Designing a nanobody against a PRC-barrel domain protein

The target was a PRC-barrel domain protein from Methanosarcinaceae.

Target sequence: MTKPEMLSAESIKKDPIKDSSGKEIGKFIDFMVDMEKNTIPYVIVSLNIREGYVGVPWEIFKKGDGHYFLPDVDNSKLMDAPGFPENEWPDVTIRDFEERVNEHFGTRAFGRKMT

Starting nanobody, numbered sequentially along the chain: QLQLVESGGGLVQAGGSLRLSCTASGFTYVMGWFRQGPGKEREFVASIGGKTGYGYYADSVKGRFTISRDNAKNTLYLQMNSLKSEDTAVYYCAATDPRGIYGYSSQEDYDYWGKGTRVTVSS

Modelled complex:
């Protein structure tokens, strides 16, 4: 990638999340910012086939034309991802949640211990 | 405090069917079935959300078992068809606390457990 693209979170949230067949499977709810690293390690989504909110690593999303998708993740993986009820957002450290998200999807497993 | 009581276990021939029930004494959120076969560790079978009603299944039972619930009766069901000898186990009903982080198959996320009901599948 030679030219970075800048998009507002509001703009990203307007686009649906689709599976590889083009079927809408969910929507973005929020983007989680790591205030120490200035990164977005994971996002919160809602899924059409699951209640509550679910954590998904931002890095595994791909941008399509007017949508986002998860090319290497099937619905079974998403159904079992770490989640929480819509009205019970975690009110304590979200770093334990981030670790569970990364372990589930096999992402960023080694970077958390350096700080 | 919250009590989960399973019923419906028994002896059945391979290829047969059995329906398990689990009655909860109060409000629940995600509910599921786990099982422990002879000499094995407890394993995930199926779970279901309280709001959407979609079931999530272990690969070993997908297509053969159907999880459902009746929220008016606080009752969880497991319809087991095409039973195999490998399905022999004690089946446990479990429920999550509605304020916790959970994965559907992660048994450590389930806070309430029944005492189990035995299913024996003979060849």
């Amino acid at each position: 990638m030679t030219k970075p693209e800048m998009l507002s979170a509001e703009s990203i949230k307007k686009d649906p999340i689709k599976d590889s067949s083009g079927k809408e499977i969910g929507k973005f709810i929020d983007f989680m910012v790591d205030m120490e690293k200035n990164t977005i390690p994971y996002v919160i989504v809602s899924l059409n086939i699951r209640e509550g909110y679910v954590g998904v690593p931002w890095e595994i999303f791909k941008k399509g034309d007017g949508h986002y998708f998860l090319p290497d993740v099937d619905n079974s993986k998403l159904m079992d991802a770490p989640g929480f009820p819509e009205n019970e957002w975690p009110d304590v450290t979200i770093r334990d949640f981030e670790e569970r998200v990364n372990e589930h999807f096999g992402t960023r497993a080694f970077g958390r211990k350096m700080t | 405090q919250l009590q989960l009581v399973e019923s419906g276990g028994g002896l059945v021939q391979a290829g047969g069917s059995l329906r398990l029930s689990c009655t909860a004494s109060g409000f629940t959120y995600v509910m599921g079935w786990f099982r422990q076969g002879p000499g094995k560790e407890r394993e995930f079978v199926a779970s279901i959300g309280g709001k959407t009603g979609y079931g999530y299944y272990a690969d070993s039972v997908k297509g053969r078992f159907t999880i459902s619930r009746d929220n008016a009766k606080n009752t969880l069901y497991l319809q087991m068809n095409s039973l195999k000898s490998e399905d022999t186990a004690v089946y446990y009903c479990a429920a999550t606390d509605p304020r916790g982080i959970y994965g559907y198959s992660s048994q450590e996320d389930y806070d309430y457990w029944g005492k189990g009901t035995r299913v024996t599948v003979s060849s």

All structures and outcomes here came from computation, not from measurement.

The first variant made two changes in the binder's CDR3 loop: Y to F at position 102 and S to R at position 105. Y102 had rested against target G83, F84 and P85, sharing a backbone hydrogen bond with G83, while S105 had hydrogen-bonded to target D80 through both backbone and side chain. The pair was predicted to be harmful, and the starting design remained the reference. The variant could not be placed reliably on the target, and either the missing tyrosine hydroxyl or the long, charged arginine could have been responsible.

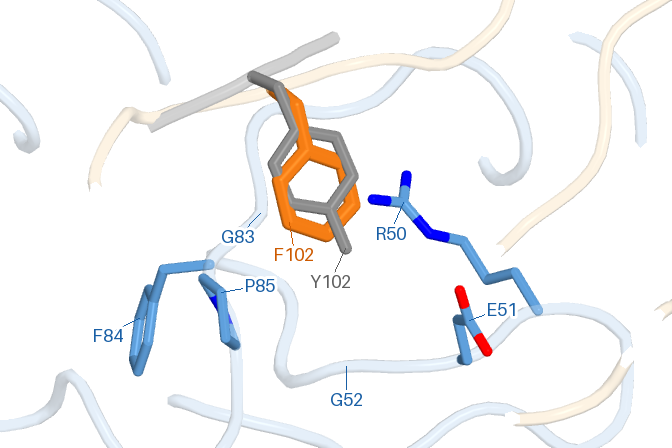
Y to F at position 102 near target G83, F84 and P85, with the old side chain gray, the new one orange and target residues blue. In every panel, a dashed line is a polar contact in that particular model; the text counts only contacts that most of the models share.

In CDR2, G to A at position 50 altered a residue whose backbone hydrogen-bonded to target E51. This was predicted to be harmless, with no advantage, and was not kept. Alanine made the same bond, and a few contacts shifted elsewhere. A methyl group was probably tolerated because the interaction used only the main chain.

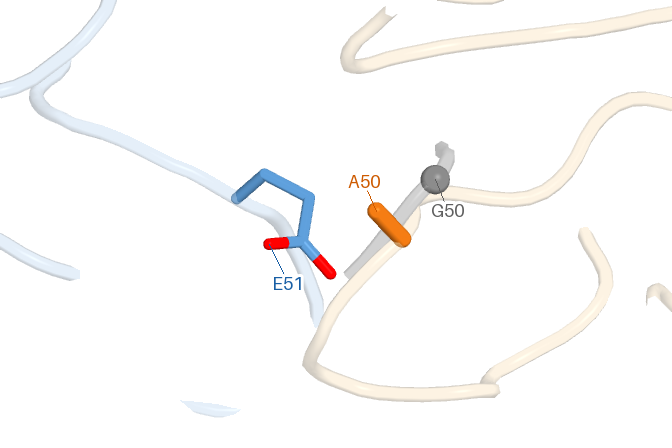
G to A at position 50, beside target E51.

Next came Y to K at position 104. This CDR3 tyrosine had lain against target R50, with its backbone bonded to target D80. The result was a predicted loss, and the tyrosine stayed. No dependable binding arrangement emerged. An aromatic ring can lie comfortably along an arginine, whereas lysine probably offered a poorer surface and a repelling charge.

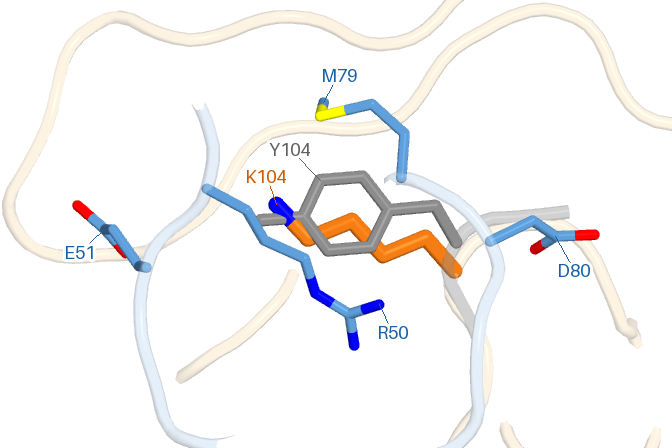
Y to K at position 104, with target R50, E51, M79 and D80.

S to H at position 105 replaced the serine that bonded to target D80. A large predicted loss followed, so the reference stood. The modelled complex was too uncertain to show why, although a rigid, polar ring may have fitted poorly there.

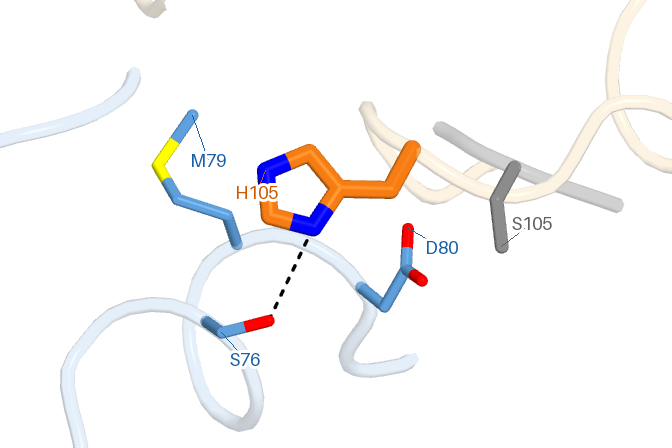
S to H at position 105, near target S76, M79 and D80.

Another variant combined G to R at position 49, Y to L at position 54 and D to W at position 109. In CDR2, G49 had only grazed target E51 and Y54 had touched target I49; in CDR3, D109 had formed a salt bridge with target R100. The combination was predicted to be helpful and became the reference. R49 formed salt bridges with target E51 and E86, while L54 found no consistent partner. W109 lay against target P82 and R100 and hydrogen-bonded to D80, which also gained bonds from binder S106. Tryptophan offers both a broad surface and a hydrogen-bond donor, but this variant alone could not assign the credit.

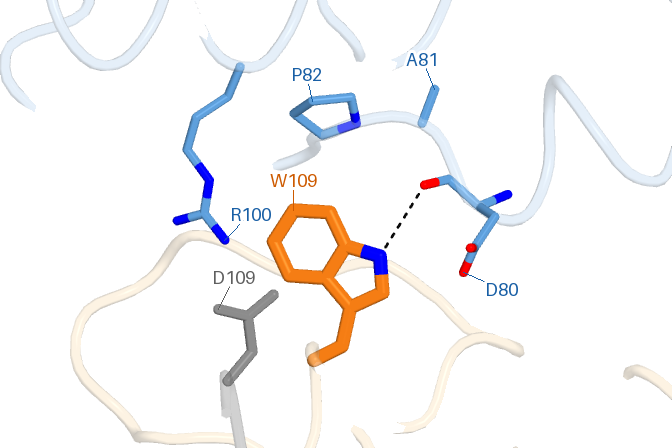
D to W at position 109, with target D80, A81, P82 and R100.

On that background came Y to L at position 102, Y to E at position 104 and W to Y at position 109. The original rings had covered target G83 to P85, R50 and M79, and P82 and R100, respectively. The predicted loss was large, and the changes were dropped. No trustworthy placement was found. Disturbing three aromatic contacts together plausibly removed too much packing.

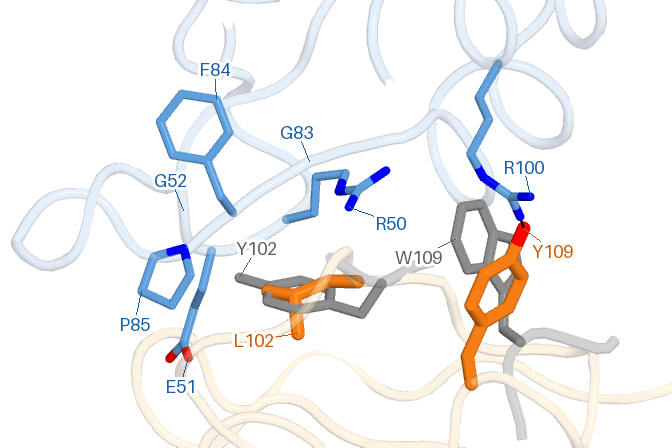
Y to L at position 102 and W to Y at position 109, with target R50, G83, F84, P85 and R100.

R to G at position 49 removed the arginine that paired with target E51 and E86. This brought a predicted gain and a new reference, which retained L54 and W109. Glycine scarcely reached E51, but binder K51 recovered its backbone hydrogen bond to that residue. Glycine may have let the loop settle better, and exposed salt bridges often add little because their charges must shed water to pair.

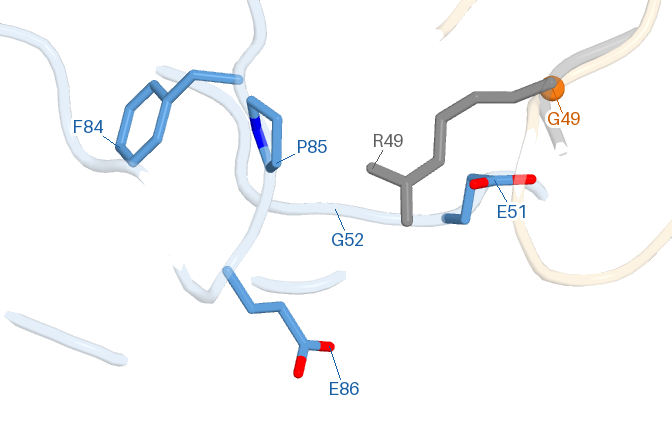
R to G at position 49, near target E51, P85 and E86.

Y to W at position 56 was then paired with Y to D at position 104. Both tyrosines had touched target M79, and Y104 also met target R50. The variant was predicted to be very harmful and was set aside. W56 reached target N75 and M79, while D104 kept contact with M79 and made a salt bridge with R50. Charge pairing may have been a poor substitute for the ring at 104, though the bulkier W56 could also have contributed.

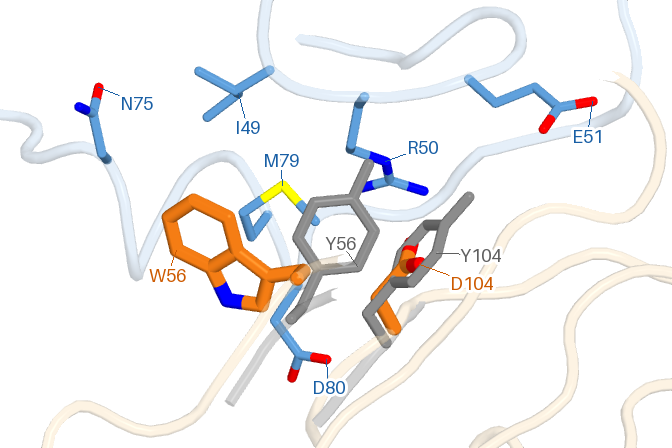
Y to D at position 104 and Y to W at position 56, with target R50, N75 and M79.

The following variant carried K to Y at position 51, Y to L at position 56 and Y to M at position 104. K51 had bonded to target E51 through its backbone, Y56 had touched target M79, and Y104 had touched both M79 and R50. It gave a large predicted loss, leaving the reference unchanged. All three replacements kept the same partners, so the contacts did not explain the result. Flat rings at 56 or 104 may simply have fitted more closely.

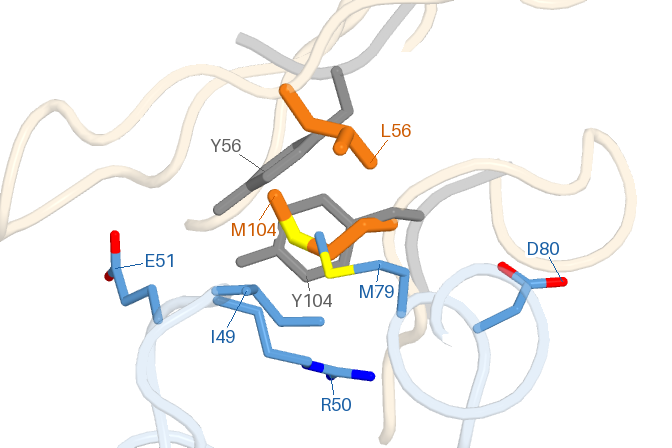
Y to M at position 104 and Y to L at position 56, near target R50, M79 and D80.

Within CDR3, I to R at position 101 accompanied Y to N at position 104. I101 had sat against target P90 and F97, and Y104 against target R50 and M79. Together they were predicted to be very harmful, and neither was retained. The binder had no convincing position on the target, perhaps because polar side chains had replaced two sources of nonpolar packing.

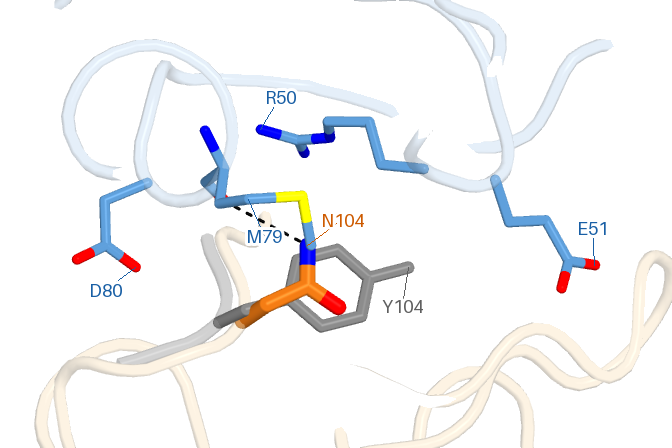
Y to N at position 104, with target R50, E51, M79 and D80.

W to Y at position 109 was made on its own. The tryptophan had hydrogen-bonded to target D80 and covered P82 and R100. The outcome was a predicted loss, so W109 stayed. Tyrosine touched D80 and bonded to its backbone, but lost the other hydrogen bond and the packing against P82 and R100. Its single ring apparently spanned this patch less well.

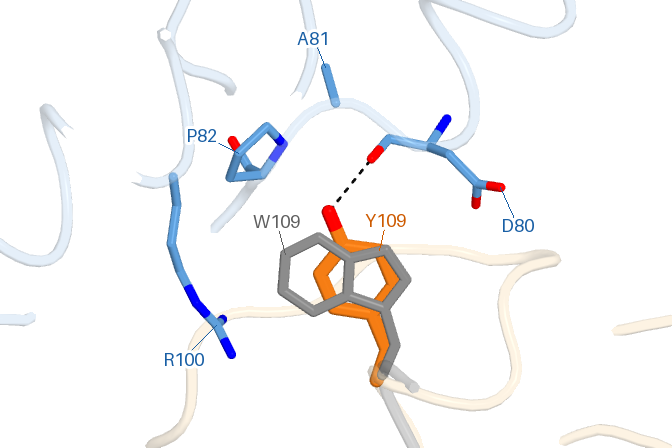
W to Y at position 109, beside target D80, P82 and R100.

W to D at position 109 exchanged the same tryptophan, with its contacts to target D80, P82 and R100, for the starting residue. This was predicted to be harmful and was not adopted. Aspartate regained the salt bridge with R100, but both it and binder S106 lacked bonds to D80. The comparison isolated the value of tryptophan, whose packing and hydrogen bonding probably outweighed the charge pair.

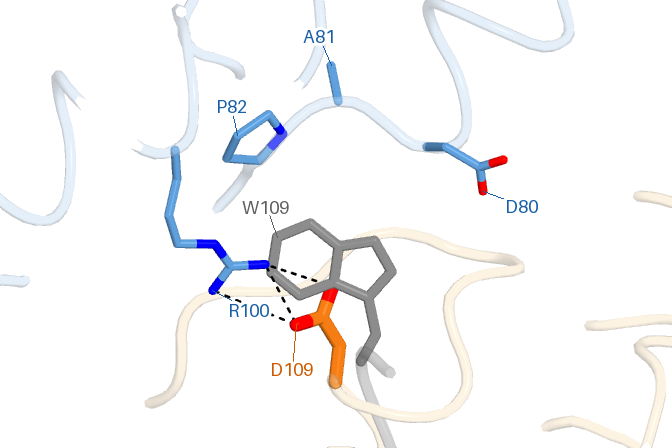
W to D at position 109, beside target D80, P82 and R100.

Two glycines changed next: G to A at position 50 and G to E at position 103. G50 had bonded to target E51, and G103 had lightly brushed target R50, M79, D80 and A81. The variant was discarded after a large predicted loss. A50 kept its bond, and E103 touched target P82 and paired with R100. However, binder Y102 and Y104 lost their contacts with target R50, and Y104 lost its backbone bond to M79. Since A50 alone had been harmless on an earlier background, the likelier cause was glutamate displacing a closely seated loop.

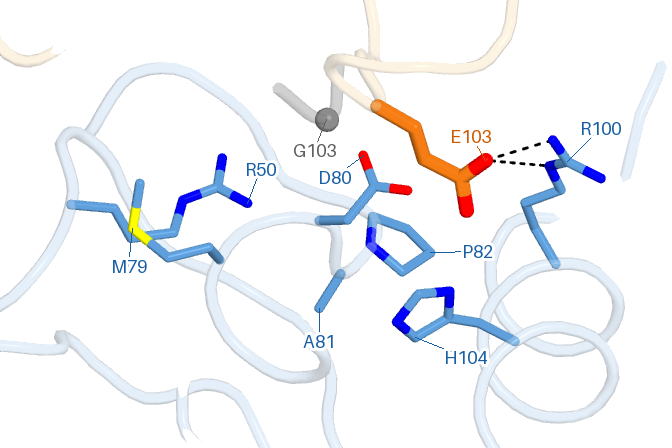
G to E at position 103, among target R50, M79, D80, P82 and R100.

G to L at position 49 came with Y to R at position 56. The glycine had made only glancing contact with target E51, and the tyrosine had leaned on target M79. These changes were predicted to be very harmful, and the reference held. With no reliable complex to inspect, crowding at 49 and loss of the ring at 56 both remained possible explanations.

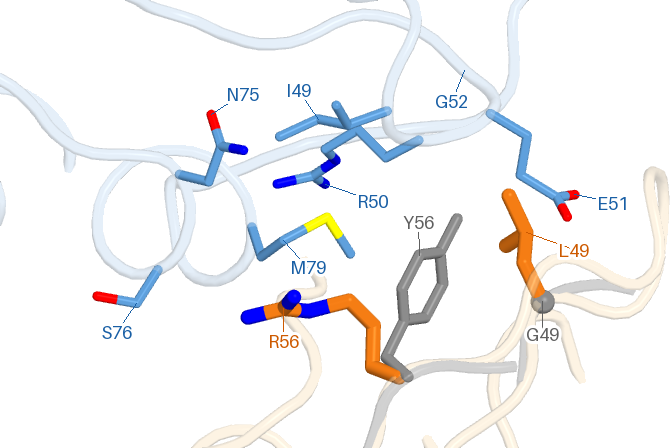
Y to R at position 56 and G to L at position 49, laid onto the earlier design's pose near target E51, S76 and M79.

S to I at position 105 was combined with E to R at position 108. S105 had hydrogen-bonded to target D80, whereas E108, further along CDR3, had no lasting target contact. A predicted gain made this variant the reference. I105 kept the backbone bond and nestled against target S76, M79 and D80. R108 formed a salt bridge with D80 and a hydrogen bond with target H104. Nonpolar packing may have compensated for the serine hydroxyl, and a positive charge probably suited the neighborhood of D80, but neither change was tested alone.

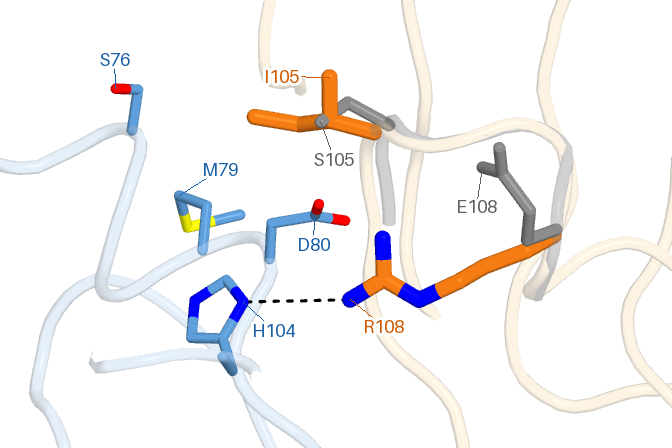
S to I at position 105 and E to R at position 108, with target S76, M79, D80 and H104.

A further variant joined G to Y at position 50, I to W at position 101 and W to Y at position 109. G50 had bonded to target E51, I101 had touched target P82, P90, F97 and R100, and W109 had engaged target D80 and P82. The set was predicted to be harmless, though no better, and was not carried forward. Y50 kept the backbone bond, W101 lay against target D96, F97 and R100, and Y109 still met D80 and P82. Because Y109 alone had been a predicted loss, the accompanying changes or the newer background may have offset its cost.

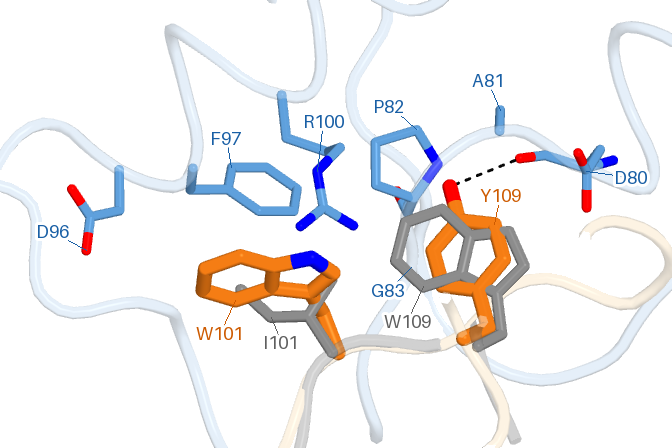
I to W at position 101 and W to Y at position 109, with target D80, P82, D96, F97 and R100.

G to Y at position 50 was also tried alone, at the glycine whose backbone bonded to target E51. The prediction was essentially unchanged, and glycine was kept. Y50 preserved the bond, although binder Y102 no longer packed against target G83. As with alanine, a main-chain contact seemed indifferent to the side chain.

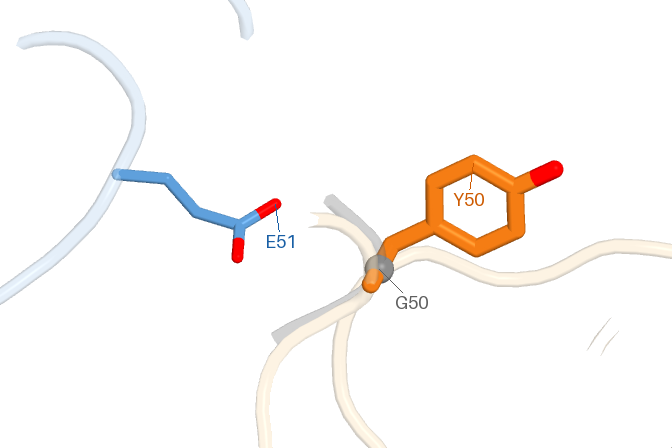
G to Y at position 50, beside target E51.

The best design overall carried Y to L at position 54, S to I at position 105, E to R at position 108 and D to W at position 109. It represented a large predicted gain over the start, and its interface was modelled with confidence.

Final sequence: QLQLVESGGGLVQAGGSLRLSCTASGFTYVMGWFRQGPGKEREFVASIGGKTGLGYYADSVKGRFTISRDNAKNTLYLQMNSLKSEDTAVYYCAATDPRGIYGYISQRWYDYWGKGTRVTVSS

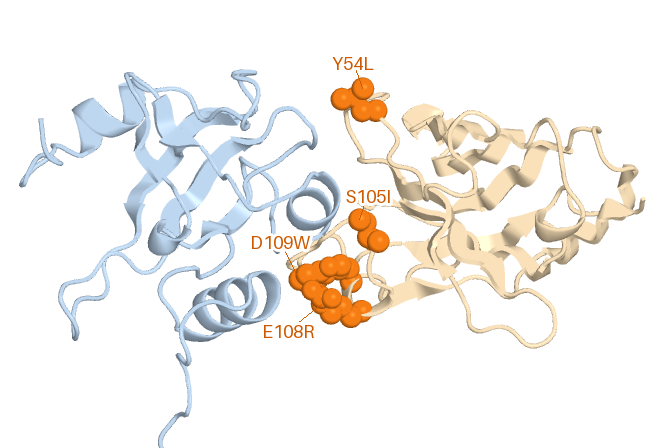
The whole final complex, with the target pale blue, the binder pale orange and side chains that differ from the start as orange spheres.

The predictions favored a binder whose CDR3 covered target M79 to P85 with aromatic and nonpolar side chains while surrounding D80 with hydrogen-bond donors. Binder Y102 lay along target G83 to P85, and Y104 against R50 and M79. Every variant replacing either tyrosine was a predicted loss, although only position 104 was changed alone. At binder position 109, tryptophan was preferred to tyrosine or aspartate in direct comparisons. Binder I105 and R108 were favored as a pair and joined S106 around target D80, while a hydrophobic residue at binder position 101 covered target F97.

In CDR2, the predictions favored backbone bonds from positions 50 and 51 to target E51, with glycine at 49 and tyrosine retained at 56 against target M79. Binder position 50 accepted alanine or tyrosine without benefit. The predictions argued against histidine at 105, against giving up the ring at 104 and, less directly, against arginine at 105 or glutamate in place of G103. They also discouraged trading an aromatic contact or a well-placed glycine for a salt bridge.